Mutating an antibody Fv against a beta-lactamase family protein

The surface this antibody covers has a helical face of hydrophobic and charged side chains, neighbouring strands carrying an aspartate and a lysine, and loops offering an isoleucine and another lysine. It belongs to a beta-lactamase enzyme family protein from Thermosyntropha lipolytica, possibly a single domain of it. Nothing here is measured: the structures and all effects on binding are computed.

Target sequence: MISPSENMQGIMMIGFFIRPVLPRLYTLAVLLEQAGSGRIGLDEDYVLRAEDKYVQGTRVEGSGILKGMKPGKIYSYRELAYLMITASDNVAANIILDRIGFPIVNKNMLKYYFL

Starting Fv: VH: EVQLQESGPSLVKPSQTLSLTCSVTGDSSRNFHISWIRKFPGNKLEYMGYINSSGDTDYHPSLKSRISITRDTSKNQYYLQLNSVTTEDTATYYCASDILSVWGAGTTVTVSS VL: DIVLTQSPATLSVTPGDSVSLSCRASQSVNILVHWYQQKSHESPRLLIKYTSMLMSGIPSRFSGSGSGTDFTLSINSVETEDFGMYFCQQDRSFPDTFGGGTKLEIK

In silico complex, binder last:
Amino acid sequence: MISPSENMQGIMMIGFFIRPVLPRLYTLAVLLEQAGSGRIGLDEDYVLRAEDKYVQGTRVEGSGILKGMKPGKIYSYRELAYLMITASDNVAANIILDRIGFPIVNKNMLKYYFL
Amino acid sequence: EVQLQESGPSLVKPSQTLSLTCSVTGDSSRNFHISWIRKFPGNKLEYMGYINSSGDTDYHPSLKSRISITRDTSKNQYYLQLNSVTTEDTATYYCASDILSVWGAGTTVTVSS
Amino acid sequence: DIVLTQSPATLSVTPGDSVSLSCRASQSVNILVHWYQQKSHESPRLLIKYTSMLMSGIPSRFSGSGSGTDFTLSINSVETEDFGMYFCQQDRSFPDTFGGGTKLEIK
């Protein structure tokens, strides 16, 4: 029997290859599911860190706002989700993925997730 | 619920130092990102600077030589100090938290001889 | 510093009218424009973040739009409690700056 987390990661990788926008929509869906179950608060605060802008020393590039913001600025997960979707913010996506249990852990994943 | 309240003198003489306190109540579990904003007569708003949850500060360039924002984490209090004030510093002073978008009620400071 | 220019300076309307308030930035601020209401003798109240994200507890008659340099706050069917000052703010580039405000007043 495939564990729920292994099946979830497989679904995310297929979404990467077929439709580049689907990983963010999937990430949002998982965040909202965990918020509805009480595992995450959408109004829970996150303090932006300098390391949020990198994966294995590779800068998270692309569209978005947070890559240019100073570390220490505070965002709720609701705000991070908003920026991930509306500004295609890859730093916000990276933060959310880590919180929901699917961290981007190497630069190969970064290349495929943030196309 | 988080609440912010400014306190300090309502009248300060030119060349003196303006000192204000922002008291945060309703949550003592963490340090806040606190911004100071002032509203001049005529309804012009100016962002003065902030202290973030890590204690780092940044200040409006026009104020940098005479402003200081500090805190006492044991008291959950945040402080604004503005040196060498002039009548142009007459304003209503607010503290605000970015986390909950909460503003204090404001305190009006008049700088006059 | 990024200059935000709000227009009109004053907007006189009758309750029930729909209105649009303009905020123009001197350079691109992407979607990093936030809108505040301030009534007489009150502190500012955050209405909208990131151009169009309506804050919790704010009536749905408020909405925001725009990107880059041109931004609009819209109020559908103004109510008597809506009269007061409206400010836009940017935080794309420090120092954060505010517009000069639009006064919404009863005709």

H: and L: mark the antibody's heavy and light chains, and residues without a prefix are the target's. Numbering is sequential along each chain and follows no antibody scheme. Each mutant is built from and compared with the working design, the best so far, which is initially the starting Fv.

Mutant 1. H:Asp58 forms a salt bridge with Lys70, and L:Leu32 rests on Ile65. L:Tyr50 lies against Glu79, Tyr82 and Leu83, hydrogen bonding with the first two. What do H:Asp58→Tyr, L:Leu32→Ile and L:Tyr50→Ser do together? Prediction: They are expected to reduce affinity. No reliable binding arrangement emerges. Losing a charge pair and a broad aromatic contact could explain this, though no single mutation can be blamed.

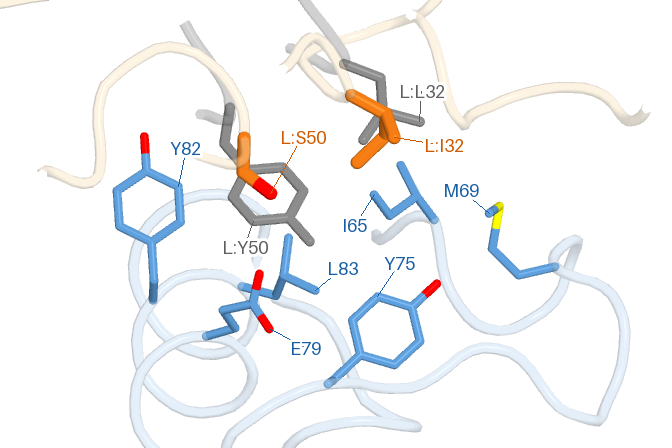
L:Tyr50→Ser and L:Leu32→Ile near Ile65, Glu79, Tyr82 and Leu83, with old side chains gray, new ones orange and target residues blue. Throughout, dashed lines are the polar contacts of just the one model drawn; the text follows the consensus of the predictions, so the two can differ.

Mutant 2. H:Asp98, in CDR-H3, has no lasting contact with the target. What follows from H:Asp98→Asn? Prediction: The mutation is predicted to be helpful and enters the working design. The asparagine grazes Lys73, and L:Met53 gains a contact with Arg78. A neutral amide may be easier to bury than a carboxylate, but these modest contacts do not settle the reason.

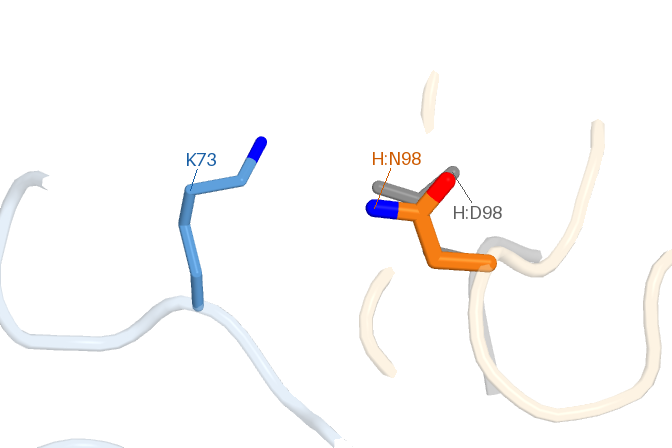
H:Asp98→Asn beside Lys73.

Mutant 3. L:Ile31, in CDR-L1, lightly brushes Tyr82, Leu83, Thr86 and Ala87 on the helical face. How does L:Ile31→Ser fare? Prediction: This is a much poorer predicted binder. Its position on the target becomes uncertain. Isoleucine probably covers this largely nonpolar patch in a way that small, polar serine cannot, so even light contacts can matter.

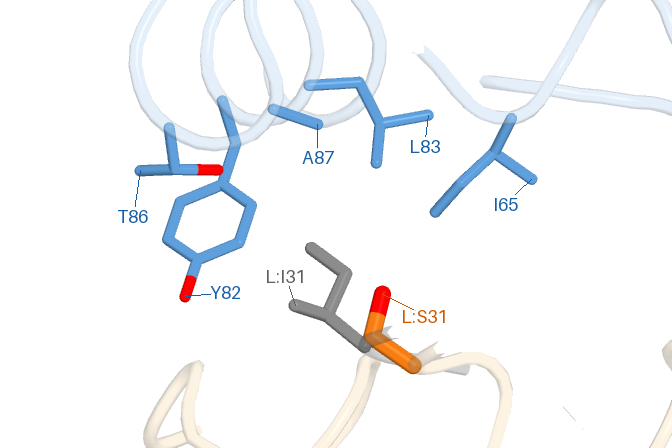
L:Ile31→Ser facing Tyr82, Leu83, Thr86 and Ala87.

Mutant 4. L:Tyr50, in CDR-L2, lies across Glu79, Tyr82 and Leu83. What is the effect of L:Tyr50→Trp? Prediction: Affinity is expected to fall sharply. The antibody cannot be placed with confidence. Tryptophan is aromatic too, but is larger and lacks the hydroxyl, which suggests that the site suits tyrosine's particular shape and polarity.

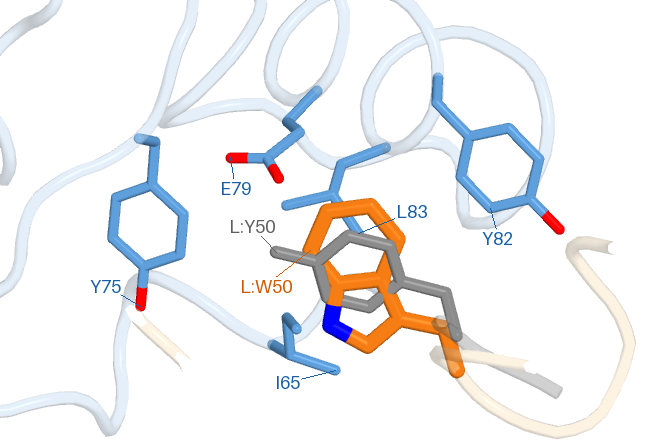
L:Tyr50→Trp near Glu79, Tyr82 and Leu83.

Mutant 5. H:Asn52 sits against Gly72, while L:Asn30 and L:Leu32 both touch Ile65. What comes of H:Asn52→Ser, L:Asn30→Asp and L:Leu32→Tyr? Prediction: The set is predicted to be very harmful. No dependable complex results. A charge and a bulky ring beside hydrophobic Ile65 are plausible causes, as is the shorter side chain at Gly72.

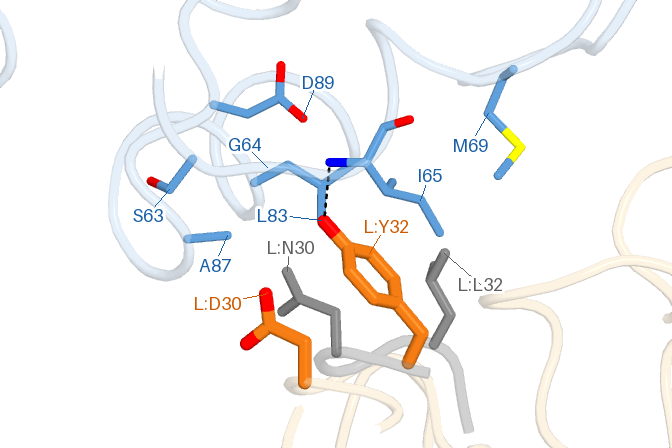
L:Leu32→Tyr and L:Asn30→Asp near Ser63, Ile65 and Met69.

Mutant 6. H:Arg30 forms a salt bridge with Asp45, H:Tyr50 just reaches Lys70, and L:Ile31 skims the helical face. What happens with H:Arg30→Ala, H:Tyr50→Phe and L:Ile31→Val? Prediction: A large drop in affinity is expected. The binding geometry is unresolved. The mutations remove a positive charge, a hydroxyl and some nonpolar surface, and their costs cannot be separated.

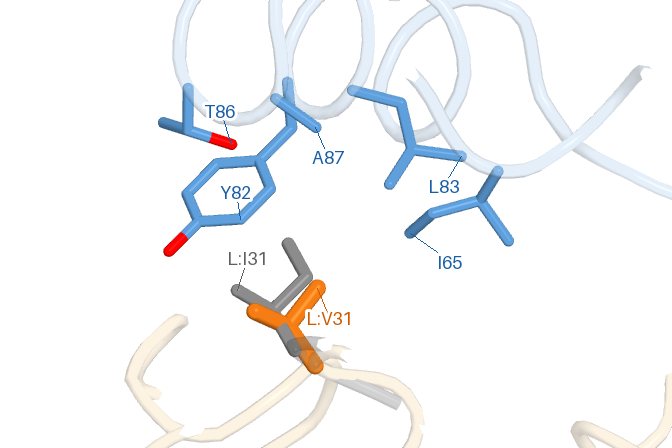
L:Ile31→Val near Tyr82, Leu83, Thr86 and Ala87.

Mutant 7. H:Asp58 pairs with Lys70, and L:Asn30 touches Ile65. How do H:Asp58→Glu and L:Asn30→Trp compare? Prediction: They give a poorer predicted binder. The glutamate still pairs with Lys70 and the tryptophan still meets Ile65, so the contacts do not explain the decline.

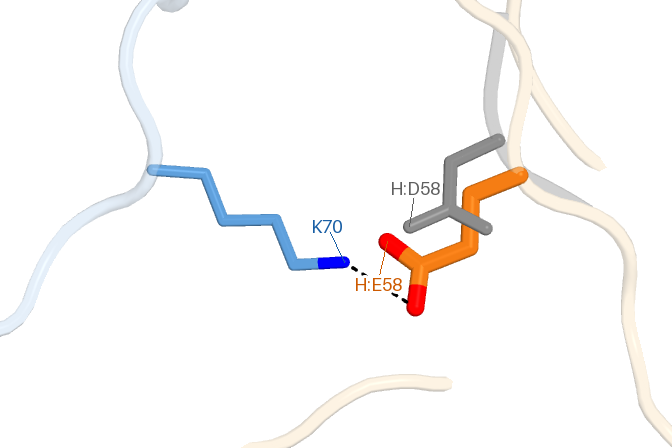
H:Asp58→Glu beside Lys70.

Mutant 8. H:Asn52 rests on Gly72, H:Ser54 has no steady partner, and L:Asp91 now only grazes Met69 and Lys73. What do H:Asn52→Leu, H:Ser54→Met and L:Asp91→Ser bring? Prediction: Together they are expected to reduce affinity greatly. No convincing placement is found. Greasy side chains in CDR-H2 may suit this lysine-bearing stretch badly, and removing the acid near Lys73 may also cost something.

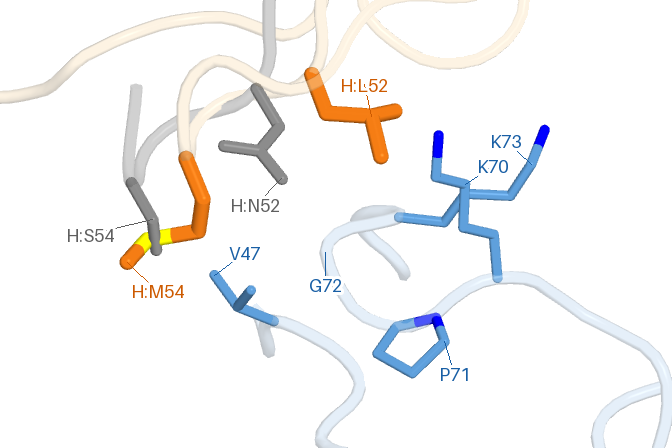
H:Asn52→Leu and H:Ser54→Met near Val47, Lys70, Pro71, Gly72 and Lys73.

Mutant 9. H:Asp58 pairs with Lys70, L:Asn30 meets Ile65, and L:Tyr50 covers Glu79, Tyr82 and Leu83. What results from H:Asp58→Asn, L:Asn30→Pro and L:Tyr50→Arg? Prediction: The combination is predicted to be severely harmful. The complex is too uncertain to show whether arginine pairs with Glu79. The lost salt bridge, the lost ring or proline's restraint on CDR-L1 could each contribute.

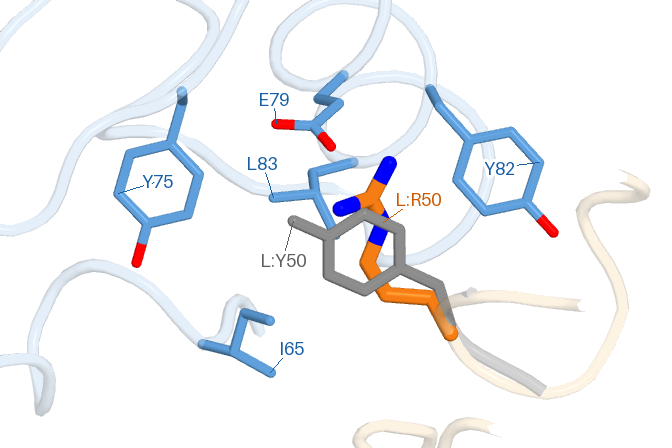
L:Tyr50→Arg laid onto the earlier design's pose, near Glu79, Tyr82 and Leu83.

Mutant 10. H:Ser53 brushes Val47 and Ile74, H:Asp58 holds Lys70, and L:Tyr50 lies on the helical face. How does a mutant with H:Ser53→Ile, H:Asp58→Tyr and L:Tyr50→Ala perform? Prediction: It is a far poorer predicted binder. No trustworthy contacts can be assigned. Any nonpolar contact the isoleucine might add apparently fails to offset losing both the acid and the light-chain ring.

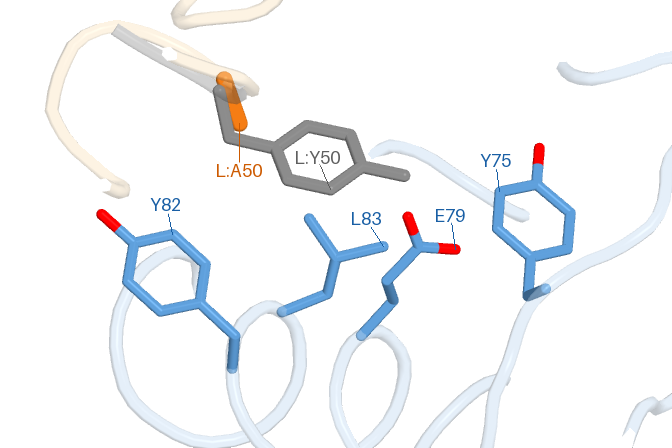
L:Tyr50→Ala laid onto the earlier design's pose, near Tyr75, Glu79, Tyr82 and Leu83.

Mutant 11. H:Asp58 pairs with Lys70, and L:Ile31 lightly touches Tyr82, Leu83, Thr86 and Ala87. What about H:Asp58→Lys with L:Ile31→Trp? Prediction: Expected affinity drops steeply. The antibody finds no well-defined position. The new lysine may repel Lys70, and tryptophan may be too large for the space isoleucine fills.

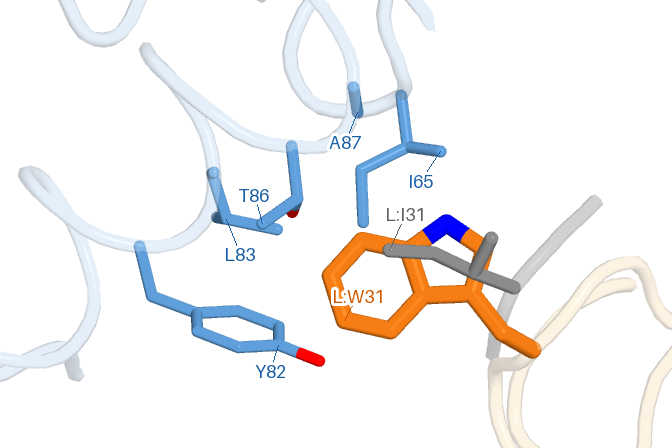
L:Ile31→Trp near Ile65, Tyr82, Leu83 and Ala87.

Mutant 12. H:Arg30 pairs with Asp45, and L:Asn30 lies against Ile65. What do H:Arg30→Thr and L:Asn30→Phe do? Prediction: The pair is predicted to be highly harmful. The docking is unreliable. Threonine cannot form the salt bridge, and phenylalanine may crowd the Ile65 loop, but this mutant cannot apportion the loss.

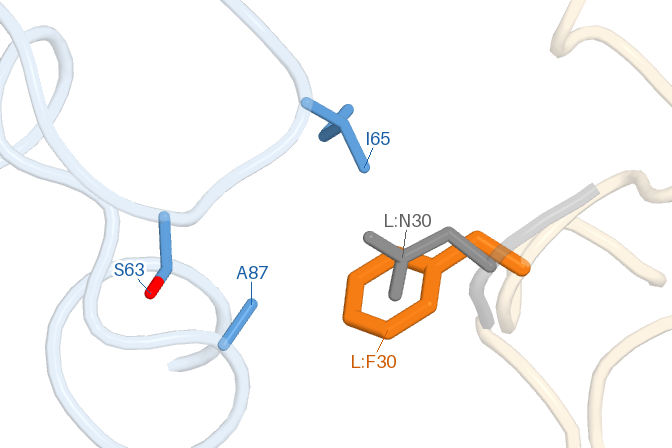
L:Asn30→Phe near Ser63, Ile65 and Ala87.

Mutant 13. With H:Arg30 still paired to Asp45 in the working design, what does H:Arg30→Thr do alone? Prediction: It is expected to reduce affinity. The threonine makes no lasting contact, and L:Met53 loses touch with Arg78. The salt bridge therefore appears useful, and the larger loss in mutant 12 suggests that L:Asn30→Phe adds a cost there.

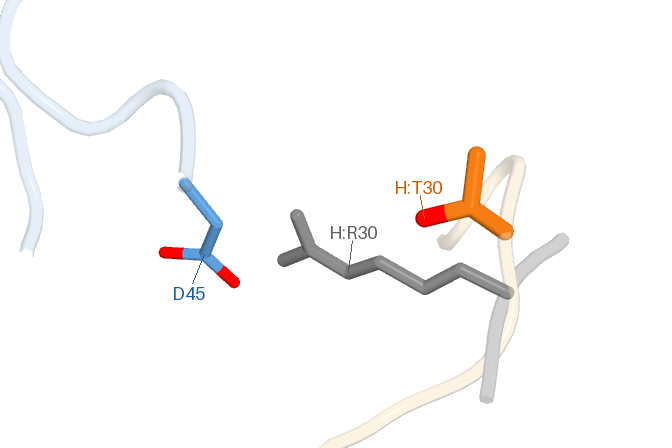
H:Arg30→Thr beside Asp45.

Mutant 14. H:Ser29 and H:Phe32, in CDR-H1, make no steady target contact, while L:Leu32 rests on Ile65. What follows from H:Ser29→Lys, H:Phe32→Leu and L:Leu32→Val? Prediction: This is a better predicted binder and becomes the working design. The new heavy-chain residues also lack steady contacts. The valine keeps Ile65, which L:Tyr50 now reaches too. A shorter side chain may let the light chain settle closer, though indirect effects from CDR-H1 could also be responsible.

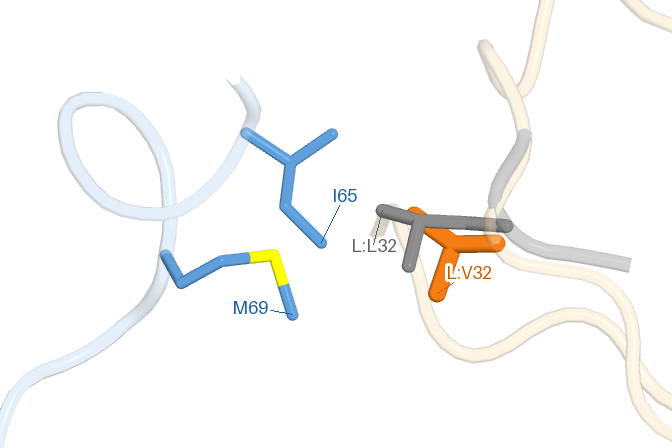
L:Leu32→Val near Ile65 and Met69.

Mutant 15. H:Ile99 grazes Ile74, the framework residue L:Lys49 forms a salt bridge with Glu79, and L:Tyr50 spans Ile65, Glu79, Tyr82 and Leu83. How do H:Ile99→Ala, L:Lys49→Glu and L:Tyr50→Ser fare? Prediction: They are expected to reduce affinity substantially. No credible arrangement remains. The glutamate probably repels Glu79, while both other mutations strip away packing surface.

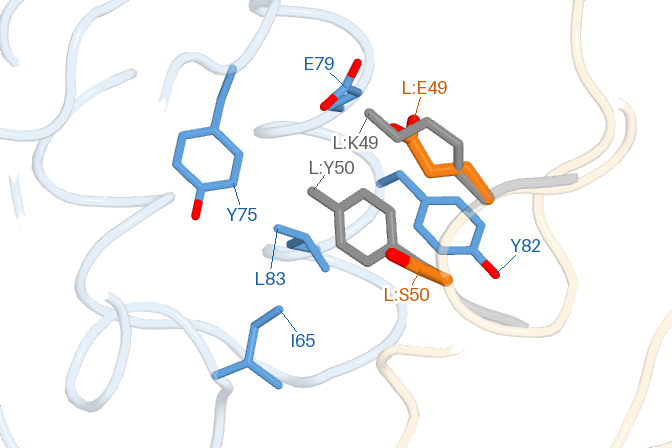
L:Tyr50→Ser and L:Lys49→Glu laid onto the earlier design's pose, near Ile65, Glu79, Tyr82 and Leu83.

Mutant 16. H:Ile99 just touches Ile74, H:Ser101 has no steady partner, and L:Val32 sits on Ile65. What is the effect of H:Ile99→Gly, H:Ser101→Lys and L:Val32→His? Prediction: The result is a much poorer predicted binder. Its contacts cannot be determined. Glycine may loosen CDR-H3, the lysine adds charge to that loop, and a polar ring may fit Ile65 badly.

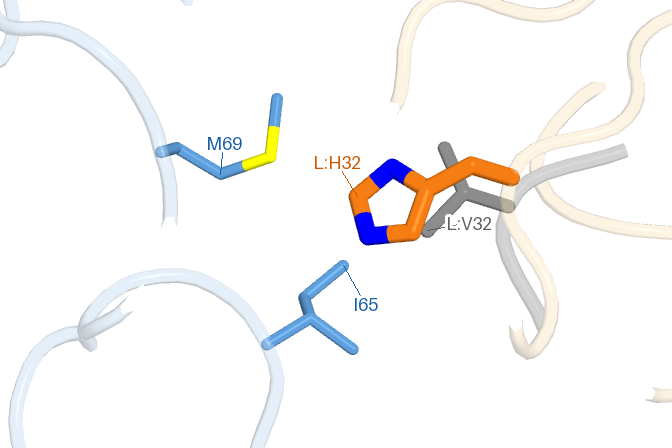
L:Val32→His near Ile65 and Met69.

Mutant 17. H:Ile99 skims Ile74, and L:Ser52 hydrogen bonds to Tyr82. What comes of H:Ile99→Gln with L:Ser52→Ala? Prediction: The pair is expected to enhance affinity and joins the working design. The glutamine lies against Lys73 and Ile74 and hydrogen bonds to the Ile74 backbone, while the alanine only brushes Tyr82. H:Asn31 now meets Val47, and L:Tyr50 makes a backbone hydrogen bond with Tyr82. Glutamine's reach and amide plausibly suit the exposed strand, although neither mutation is tested alone.

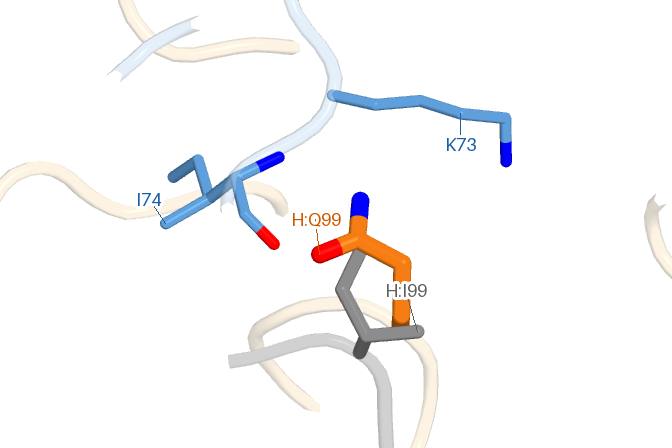
H:Ile99→Gln beside Lys73 and Ile74.

Mutant 17 is the best design overall and a far better predicted binder than the starting Fv, with moderate confidence in its modelled interface. It carries H:Ser29→Lys, H:Phe32→Leu, H:Asp98→Asn, H:Ile99→Gln, L:Leu32→Val and L:Ser52→Ala.

Final Fv: VH: EVQLQESGPSLVKPSQTLSLTCSVTGDSKRNLHISWIRKFPGNKLEYMGYINSSGDTDYHPSLKSRISITRDTSKNQYYLQLNSVTTEDTATYYCASNQLSVWGAGTTVTVSS VL: DIVLTQSPATLSVTPGDSVSLSCRASQSVNIVVHWYQQKSHESPRLLIKYTAMLMSGIPSRFSGSGSGTDFTLSINSVETEDFGMYFCQQDRSFPDTFGGGTKLEIK

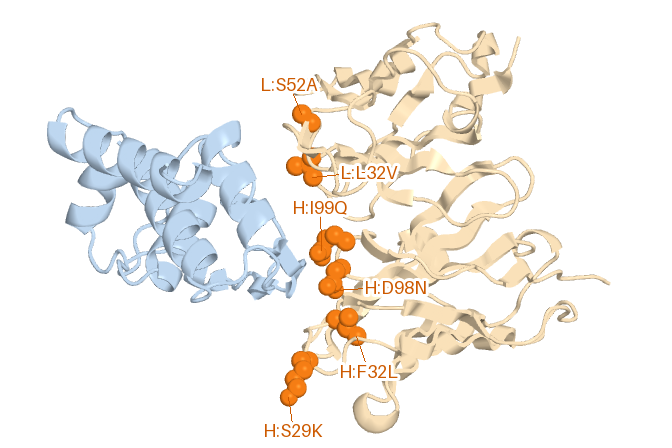
The final complex, with the target pale blue, the binder pale orange and side chains that differ from the start as orange spheres.

On the helical face, the predictions favor keeping L:Tyr50 and L:Ile31, where single substitutions are very costly, with L:Met53 packed alongside. Near Ile65 they favor modest side chains, L:Asn30 and L:Val32. Along the Lys73 and Ile74 strand they favor the neutral amides H:Asn98 and H:Gln99, with H:His33 also resting on Ile74.

The favored design also matches the target's charges: H:Arg30 with Asp45, H:Asp58 with Lys70, L:Lys49 with Glu79 and L:Asp91 with Lys73. Only the first pairing is probed alone. The predictions argue against removing or reversing these charges, replacing L:Tyr50, or putting bulky rings at L:30 to L:32, though much of that evidence comes from combined mutations.